# Recognition of a PadR regulator by a helical minibinder

The target was a bacterial transcription regulator containing a PadR N-terminal domain.

Target sequence: MLTLKQDHSELVVLSVLAIGPSYGYAISKDIAARSDGHFKLSPSGMYPLLTKLEKNGLVTTGWEEVKAAGADPDSTGRRRKWYTLSDKGHKQLTKRIEHHRQVQSILDGFVMPSNQSAPESELANG

Starting minibinder, 63 residues: MPSYEELYREVERILARFRGTPMGRAARRQQEWYRRNVARGREPRRFARWARNVVRFFRRRRQ

Predicted complex (target, then binder):
């Protein structure tokens, strides 16, 4: 099981919401399933993160009344918060994916054991 | 193998049943974002995955 830093956790949550609207618990389950259990985002970590994304305008939320089987129609004690990716959220996700790719490409140039590049020709005053 | 147009129309049909709801309006904003910002030929798998998930999500929430 891996623990991701907040920026990566945000990227993953945004990516899940890009697939469609969801509830918080379902987001957590989808993250675990899609990472083959290697990454889990607990409710105590996920809900503050979703709140931050909503405050920043990246996620749109609302409430849905949830009626259990046999529930009194006049009961309003159960509501479920749904989350979707906003237009700004889609744009931010795209930028973050590109930024992640760019950082990985740059880091690979430093940390790979030179399988990919001989420094003999490309590093002249580069 | 549904086309972009077939998937788009399917999403429109199911979202029509949720037109007056905040969740339906949010999903329609996502659909419009895909129409404006993701060209059909460049990201067909991403749109298709979104469309199927939206249909599945709303079918479980009978209006």
């Amino acid at each position: 099981m891996l623990t991701l830093k907040q920026d990566h956790s945000e990227l993953v949550v945004l990516s899940v919401l890009a697939i469609g609207p969801s509830y918080g618990y379902a987001i957590s389950k989808d993250i675990a399933a899609r990472s083959d259990g290697h990454f889990k985002l607990s409710p105590s970590g996920m809900y503050p993160l979703l709140t931050k994304l909503e405050k920043n305008g990246l996620v749109t939320t609302g409430w849905e009344e949830v009626k259990a089987a046999g529930a009194d129609p006049d009961s309003t004690g159960r509501r479920r918060k749904w989350y979707t990716l906003s237009d700004k959220g889609h744009k931010q996700l795209t930028k973050r994916i590109e930024h992640h790719r760019q950082v990985q490409s740059i880091l690979d140039g430093f940390v790979m054991p030179s399988n990919q590049s001989a420094p003999e020709s490309e590093l002249a005053n580069g | 193998m549904p086309s972009y147009e077939e998937l788009y129309r399917e999403v429109e049909r199911i979202l029509a049943r949720f037109r007056g709801t905040p969740m339906g309006r949010a999903a329609r904003r996502q659909q419009e974002w895909y129409r404006r910002n993701v060209a059909r030929g460049r990201e067909p798998r991403r749109f298709a995955r979104w469309a199927r998930n939206v249909v599945r999500f709303f079918r479980r929430r009978r209006q």

The site on the target combined a helix end and adjoining loop (Leu17 to Tyr23), strands bearing Glu64, Trp82 and Thr84, and a helix bearing Asp87 and His90. The binder's second helix lay along target Trp82, Asp87 and His90, while its third ran from target Ile19 past Pro21 to Tyr23 and Glu64.

All structures and binding outcomes described here were computed, and none was measured in an assay. Each trial mutated the binder and was compared with the baseline, the best design up to that point.

## Trial 1: R29F

R29F was predicted to weaken binding. Arg29, in the binder's second helix, had only grazed target Asp87, and the phenylalanine variant could not be placed reliably on the target. So slight a contact explained little, although an aromatic ring may have suited this acidic neighbourhood less than a positive charge did. The starting design remained the baseline.

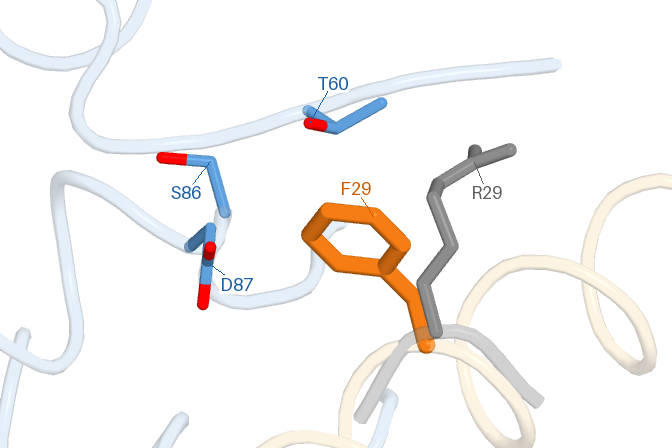
R29F near target Thr60, Ser86 and Asp87, with the old side chain in gray, the new one in orange and target residues in blue. Throughout, dashed lines are the polar contacts of just the one model drawn; only those that persist from model to model count as bonds in the text.

## Trial 2: M23D

The binder was altered by M23D, and its predicted grip was thereby loosened. Met23, early in the second helix, had rested against target Trp82; with aspartate, the binding geometry became uncertain. A short carboxylate would cover an indole ring poorly and might also repel nearby target Glu64. The mutation was discarded.

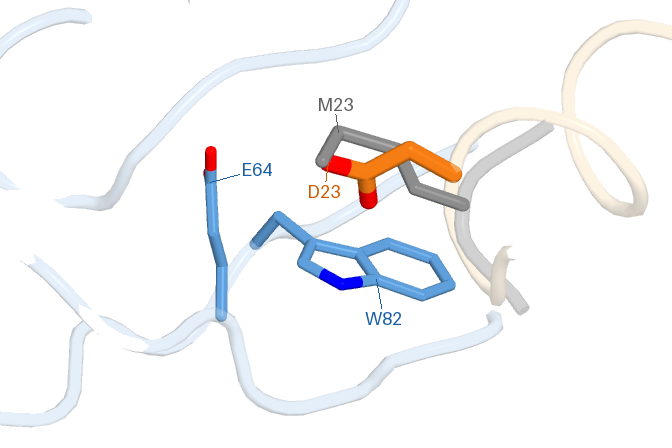
M23D beside target Glu64 and Trp82, with the variant superimposed on the earlier design's pose.

## Trial 3: M23K

With M23K in place, predicted binding rose. Binder Lys23 preserved methionine's contact with target Trp82 and also reached target Glu64, forming a salt bridge. Binder Arg61 gave up its own contact and salt bridge with that glutamate. Lysine probably suited the position because its hydrocarbon stem could lie against the ring while its tip met the acid. This variant became the baseline.

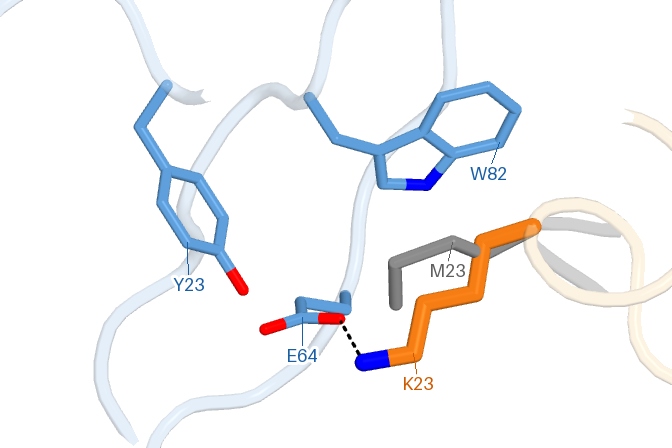
M23K with target Tyr23, Glu64 and Trp82.

## Trial 4: Y34W and R49S

Y34W and R49S together weakened binding in the model. In the second helix, Tyr34 had hydrogen-bonded to the backbone of target Ala18, whereas tryptophan leaned on target His90 instead. In the third, Arg49 had lain against target Ile19, which serine scarcely reached.

Removing the like charge near target Arg34 and restoring binder Arg61's salt bridge to target Glu64 evidently did not compensate. Either mutation could have been responsible, and neither was kept.

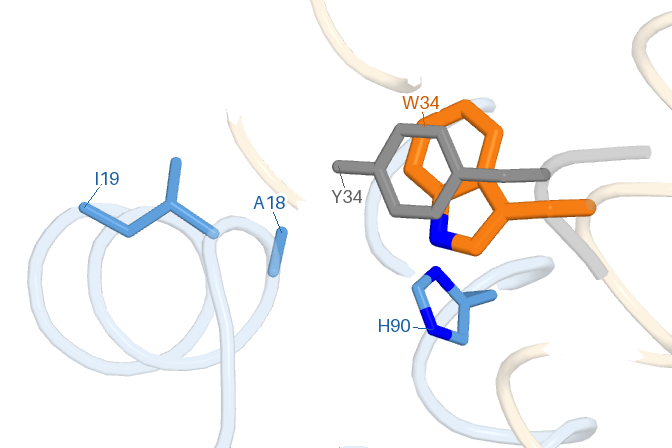
Y34W with target Ala18, Ile19 and His90.

## Trial 5: K23N

The binder was changed by K23N, which greatly loosened its computed grip. Binder Lys23 had engaged both Trp82 and Glu64 of the target, and no dependable complex emerged with asparagine. Like aspartate, it probably offered too little nonpolar surface for the ring, and it could not form the salt bridge. Lysine stayed.

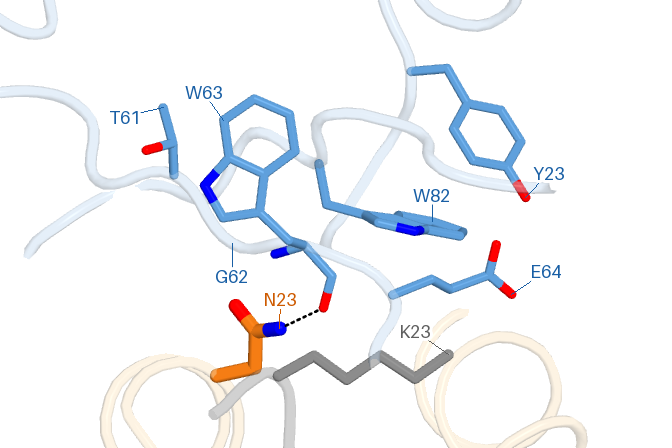
K23N among target Tyr23, Thr61, Gly62, Trp63, Glu64 and Trp82.

## Trial 6: F58V

With F58V in place, predicted binding fell. Phe58, in the binder's third helix, had made no consistent contact with the target, yet the valine variant lacked a well-defined placement. The contacts did not explain this; valine's smaller size or low helix propensity may have mattered. The baseline was unchanged.

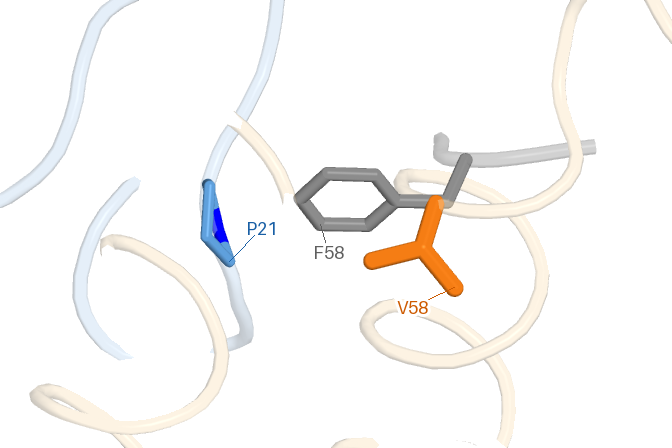
F58V near target Pro21.

## Trial 7: Y34K and N53F

Y34K combined with N53F was predicted to weaken binding sharply. Binder Tyr34 had hydrogen-bonded to the backbone of target Ala18. Asn53, in the third helix, had done the same at target Ile19 while also nestling against that residue.

The variant's position on the target was unresolved. Phenylalanine could not supply asparagine's hydrogen bond, and flexible lysine may have replaced tyrosine poorly, but their effects could not be separated. Both were dropped.

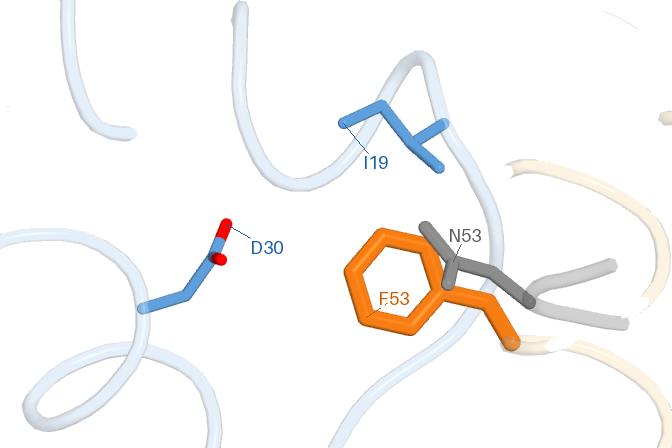
N53F with target Ile19 and Asp30.

## Trial 8: A26P

The binder was altered by A26P, and its modelled grip became much looser. Ala26, in the second helix, had fitted against target Trp82 and Thr84; the proline variant found no reliable fit. Lacking a backbone amide hydrogen, proline may have distorted the helix where it closely approached the target's strands. Alanine was retained.

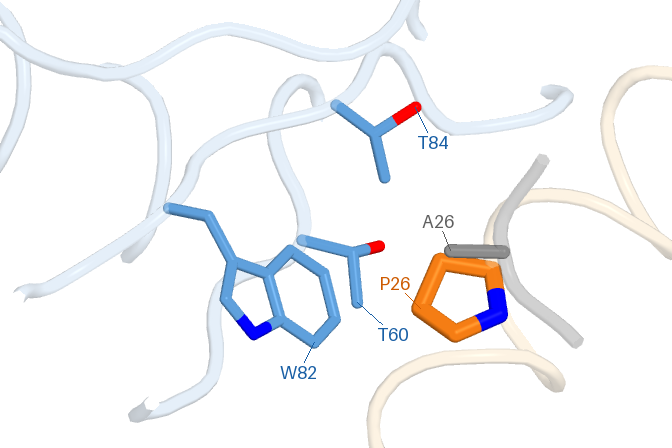
A26P facing target Thr60, Trp82 and Thr84.

## Trial 9: A26S and F58M

With A26S and F58M in place, predicted binding fell steeply, and the arrangement of the complex was uncertain. Serine put a hydroxyl where binder Ala26 had presented a methyl group to target Trp82 and Thr84, a plausible cost if it became buried without a partner. Binder Phe58 had lacked a steady target contact, but its earlier replacement had also fared poorly, so serine could not be singled out. The pair was rejected.

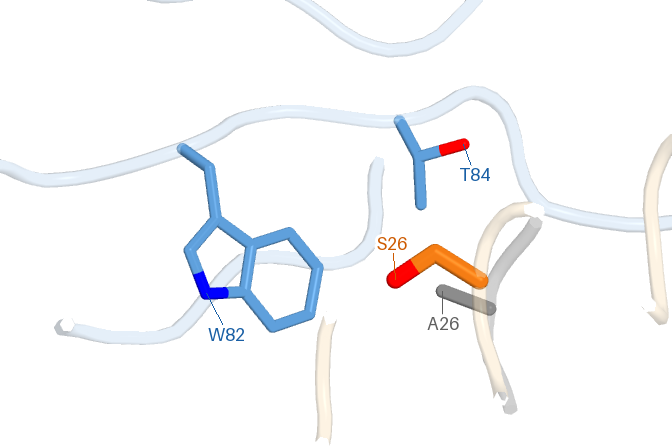
A26S beside target Trp82 and Thr84, with the variant superimposed on the earlier design's pose.

## Trial 10: R36Y

R36Y greatly weakened computed binding. In the baseline, Arg36 of the second helix had formed a salt bridge with target Asp87. Neutral tyrosine could not reproduce that pairing, and its variant had no trustworthy placement, suggesting that the charge helped to secure this end of the helix. Arginine stayed.

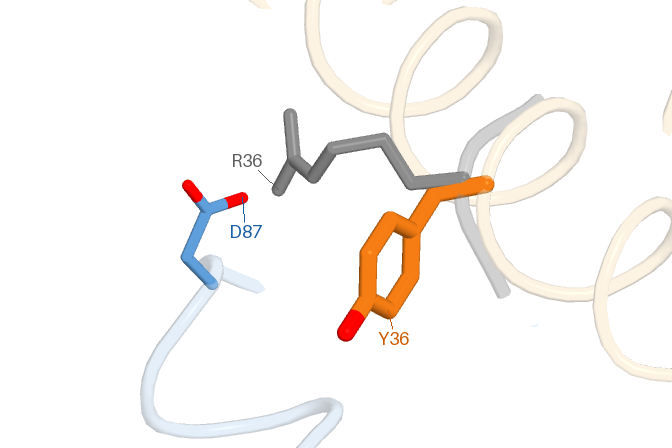
R36Y near target Asp87, with the variant superimposed on the earlier design's pose.

## Trial 11: W33N

The binder was changed by W33N, and its predicted hold was thereby loosened considerably. Trp33, in the second helix, had lain against target His90, while the asparagine variant settled into no clear orientation. A small polar amide probably could not replace the broad surface that the indole offered the histidine. The mutation was set aside.

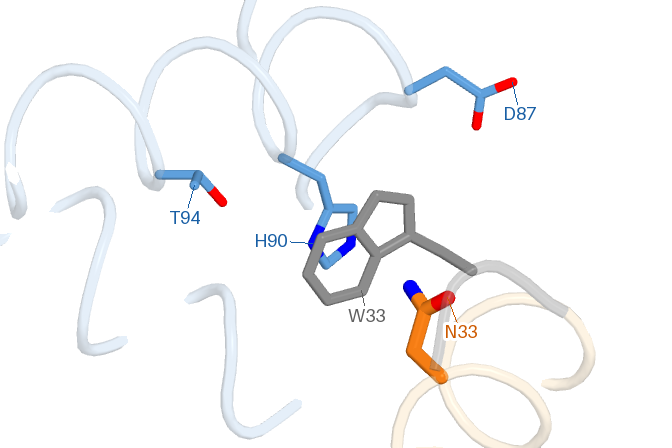
W33N with target Asp87, His90 and Thr94.

## Trial 12: K23I and F57R

With K23I and F57R in place, modelled binding dropped sharply. Binder Lys23 had touched target Trp82 and paired with Glu64, while Phe57, in the third helix, had covered target Pro21, Ser22 and Tyr23. The variant could not be positioned with confidence. Isoleucine removed a salt bridge, and arginine brought charge to a largely nonpolar contact; either might have caused the decline. Neither was carried forward.

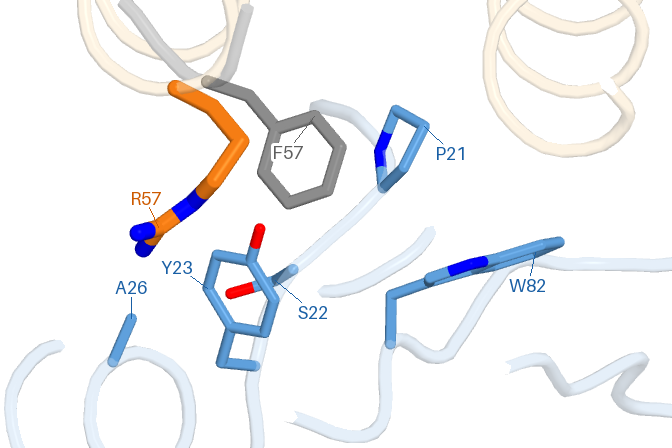
F57R among target Pro21, Ser22, Tyr23, Ala26 and Trp82.

## Trial 13: W50F

W50F was predicted to improve binding. Trp50, in the third helix, had contacted target Ile19. Phenylalanine kept that contact and extended it to target Gly20, which binder Asn53 now touched as well. The smaller ring probably let the helix settle closer to the loop, where glycine left the backbone exposed. The new baseline carried Lys23 and Phe50.

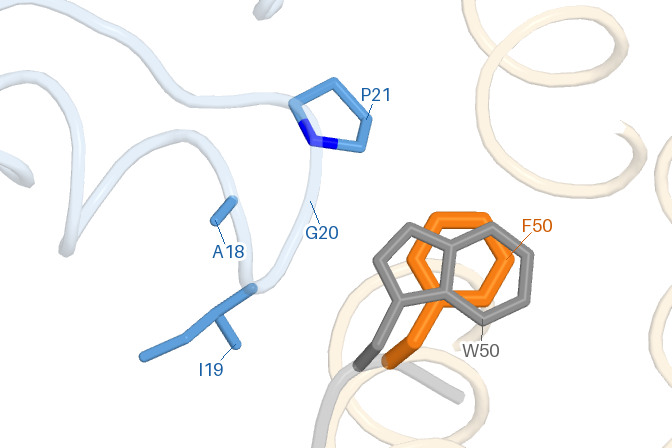
W50F with target Ala18, Ile19, Gly20 and Pro21.

## Trial 14: F57Y

The binder was altered by F57Y, and its computed grip slackened markedly. Binder Phe57 had been seated against target Pro21, Ser22, Tyr23 and Trp82, but tyrosine left the docking geometry in doubt. Since only a hydroxyl had been added, the niche may have had neither room nor a partner for a polar group. Phenylalanine was kept.

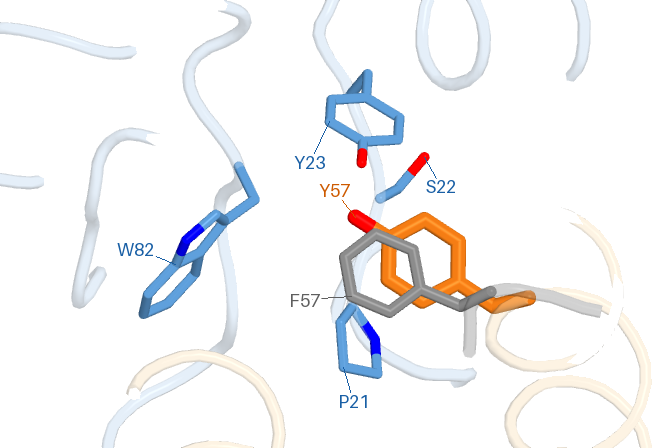
F57Y against target Pro21, Ser22, Tyr23 and Trp82.

## Trial 15: A27R

With A27R in place, predicted binding fell a long way. Ala27, in the second helix, had just brushed target Pro21. Arginine hydrogen-bonded to the backbone of target Ile19, but the binder shifted. Its Pro22 left target Trp82, its Ala26 left target Thr84, and its Gln30 switched its hydrogen bond from the backbone of target Leu17 to that of Ala18. The long side chain apparently gained its bond by displacing the helix, and it was not adopted.

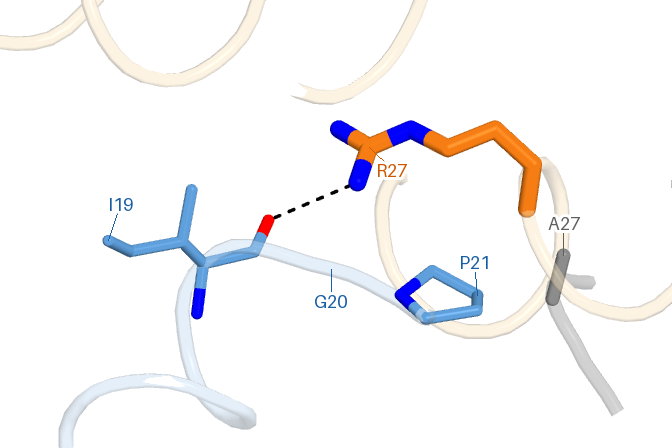
A27R beside target Ile19, Gly20 and Pro21.

## Trial 16: K23L and A27T

K23L together with A27T greatly improved predicted binding. Binder Leu23 gave up lysine's interactions with target Glu64, kept Trp82 and gained Pro21. Binder Thr27 sat against the same proline, which alanine had only skimmed. Binder Arg61 recovered its salt bridge to target Glu64 and its hydrogen bond to Tyr23, although binder Asn53 lost contact with target Gly20, and binder Phe57 with target Ser22.

The pair probably enclosed the proline more fully while leaving the acid to Arg61. Neither mutation was tested alone, so neither could take sole credit. Both were kept.

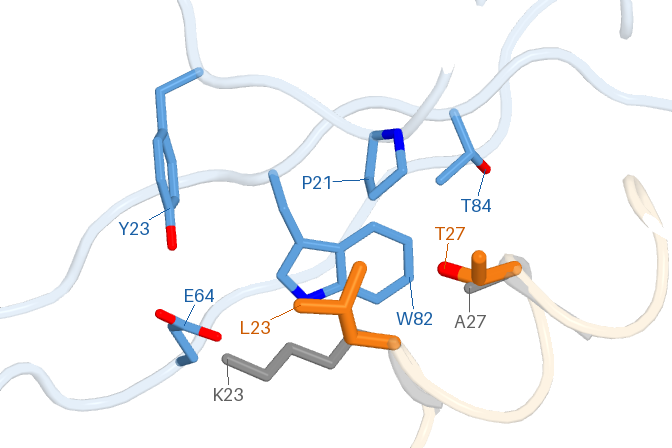
K23L and A27T with target Pro21, Tyr23, Glu64, Trp82 and Thr84.

## What the target wanted

The best design came from trial 16 and differed from the start by M23L, A27T and W50F. It was predicted to bind far better, with a confidently modelled interface.

Final sequence: MPSYEELYREVERILARFRGTPLGRATRRQQEWYRRNVARGREPRRFARFARNVVRFFRRRRQ

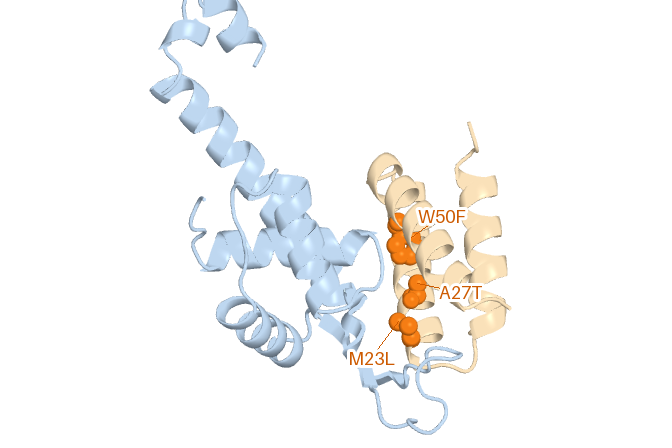
The final complex, with the target in pale blue, the binder in pale orange and side chains that differ from the start as orange spheres.

The predictions favored close, largely nonpolar coverage of the target's loop and Trp82. Binder Leu23, Thr27, Phe57 and Phe58 surrounded target Pro21, while binder Pro22, Leu23 and a small Ala26 met Trp82. Phenylalanine suited binder position 50 better than tryptophan, fitting against target Ile19 and Gly20, and binder Trp33 provided a broad ring for target His90.

Around these contacts, the favored design kept hydrogen-bond donors: binder Gln30, Tyr34 and Asn53 reached the backbone of target Leu17, Ala18 and Ile19, respectively. Long cationic side chains at binder positions 36 and 61 paired with target Asp87 and Glu64.

In the binder, the predictions argued against short polar residues at 23 or 33, proline at 26, a long arginine at 27, tyrosine at 57, valine at 58, and aromatic replacements for the arginines at 29 and 36. Overall, they favored side chains that filled the space around target Pro21 and Trp82 without displacing the helices.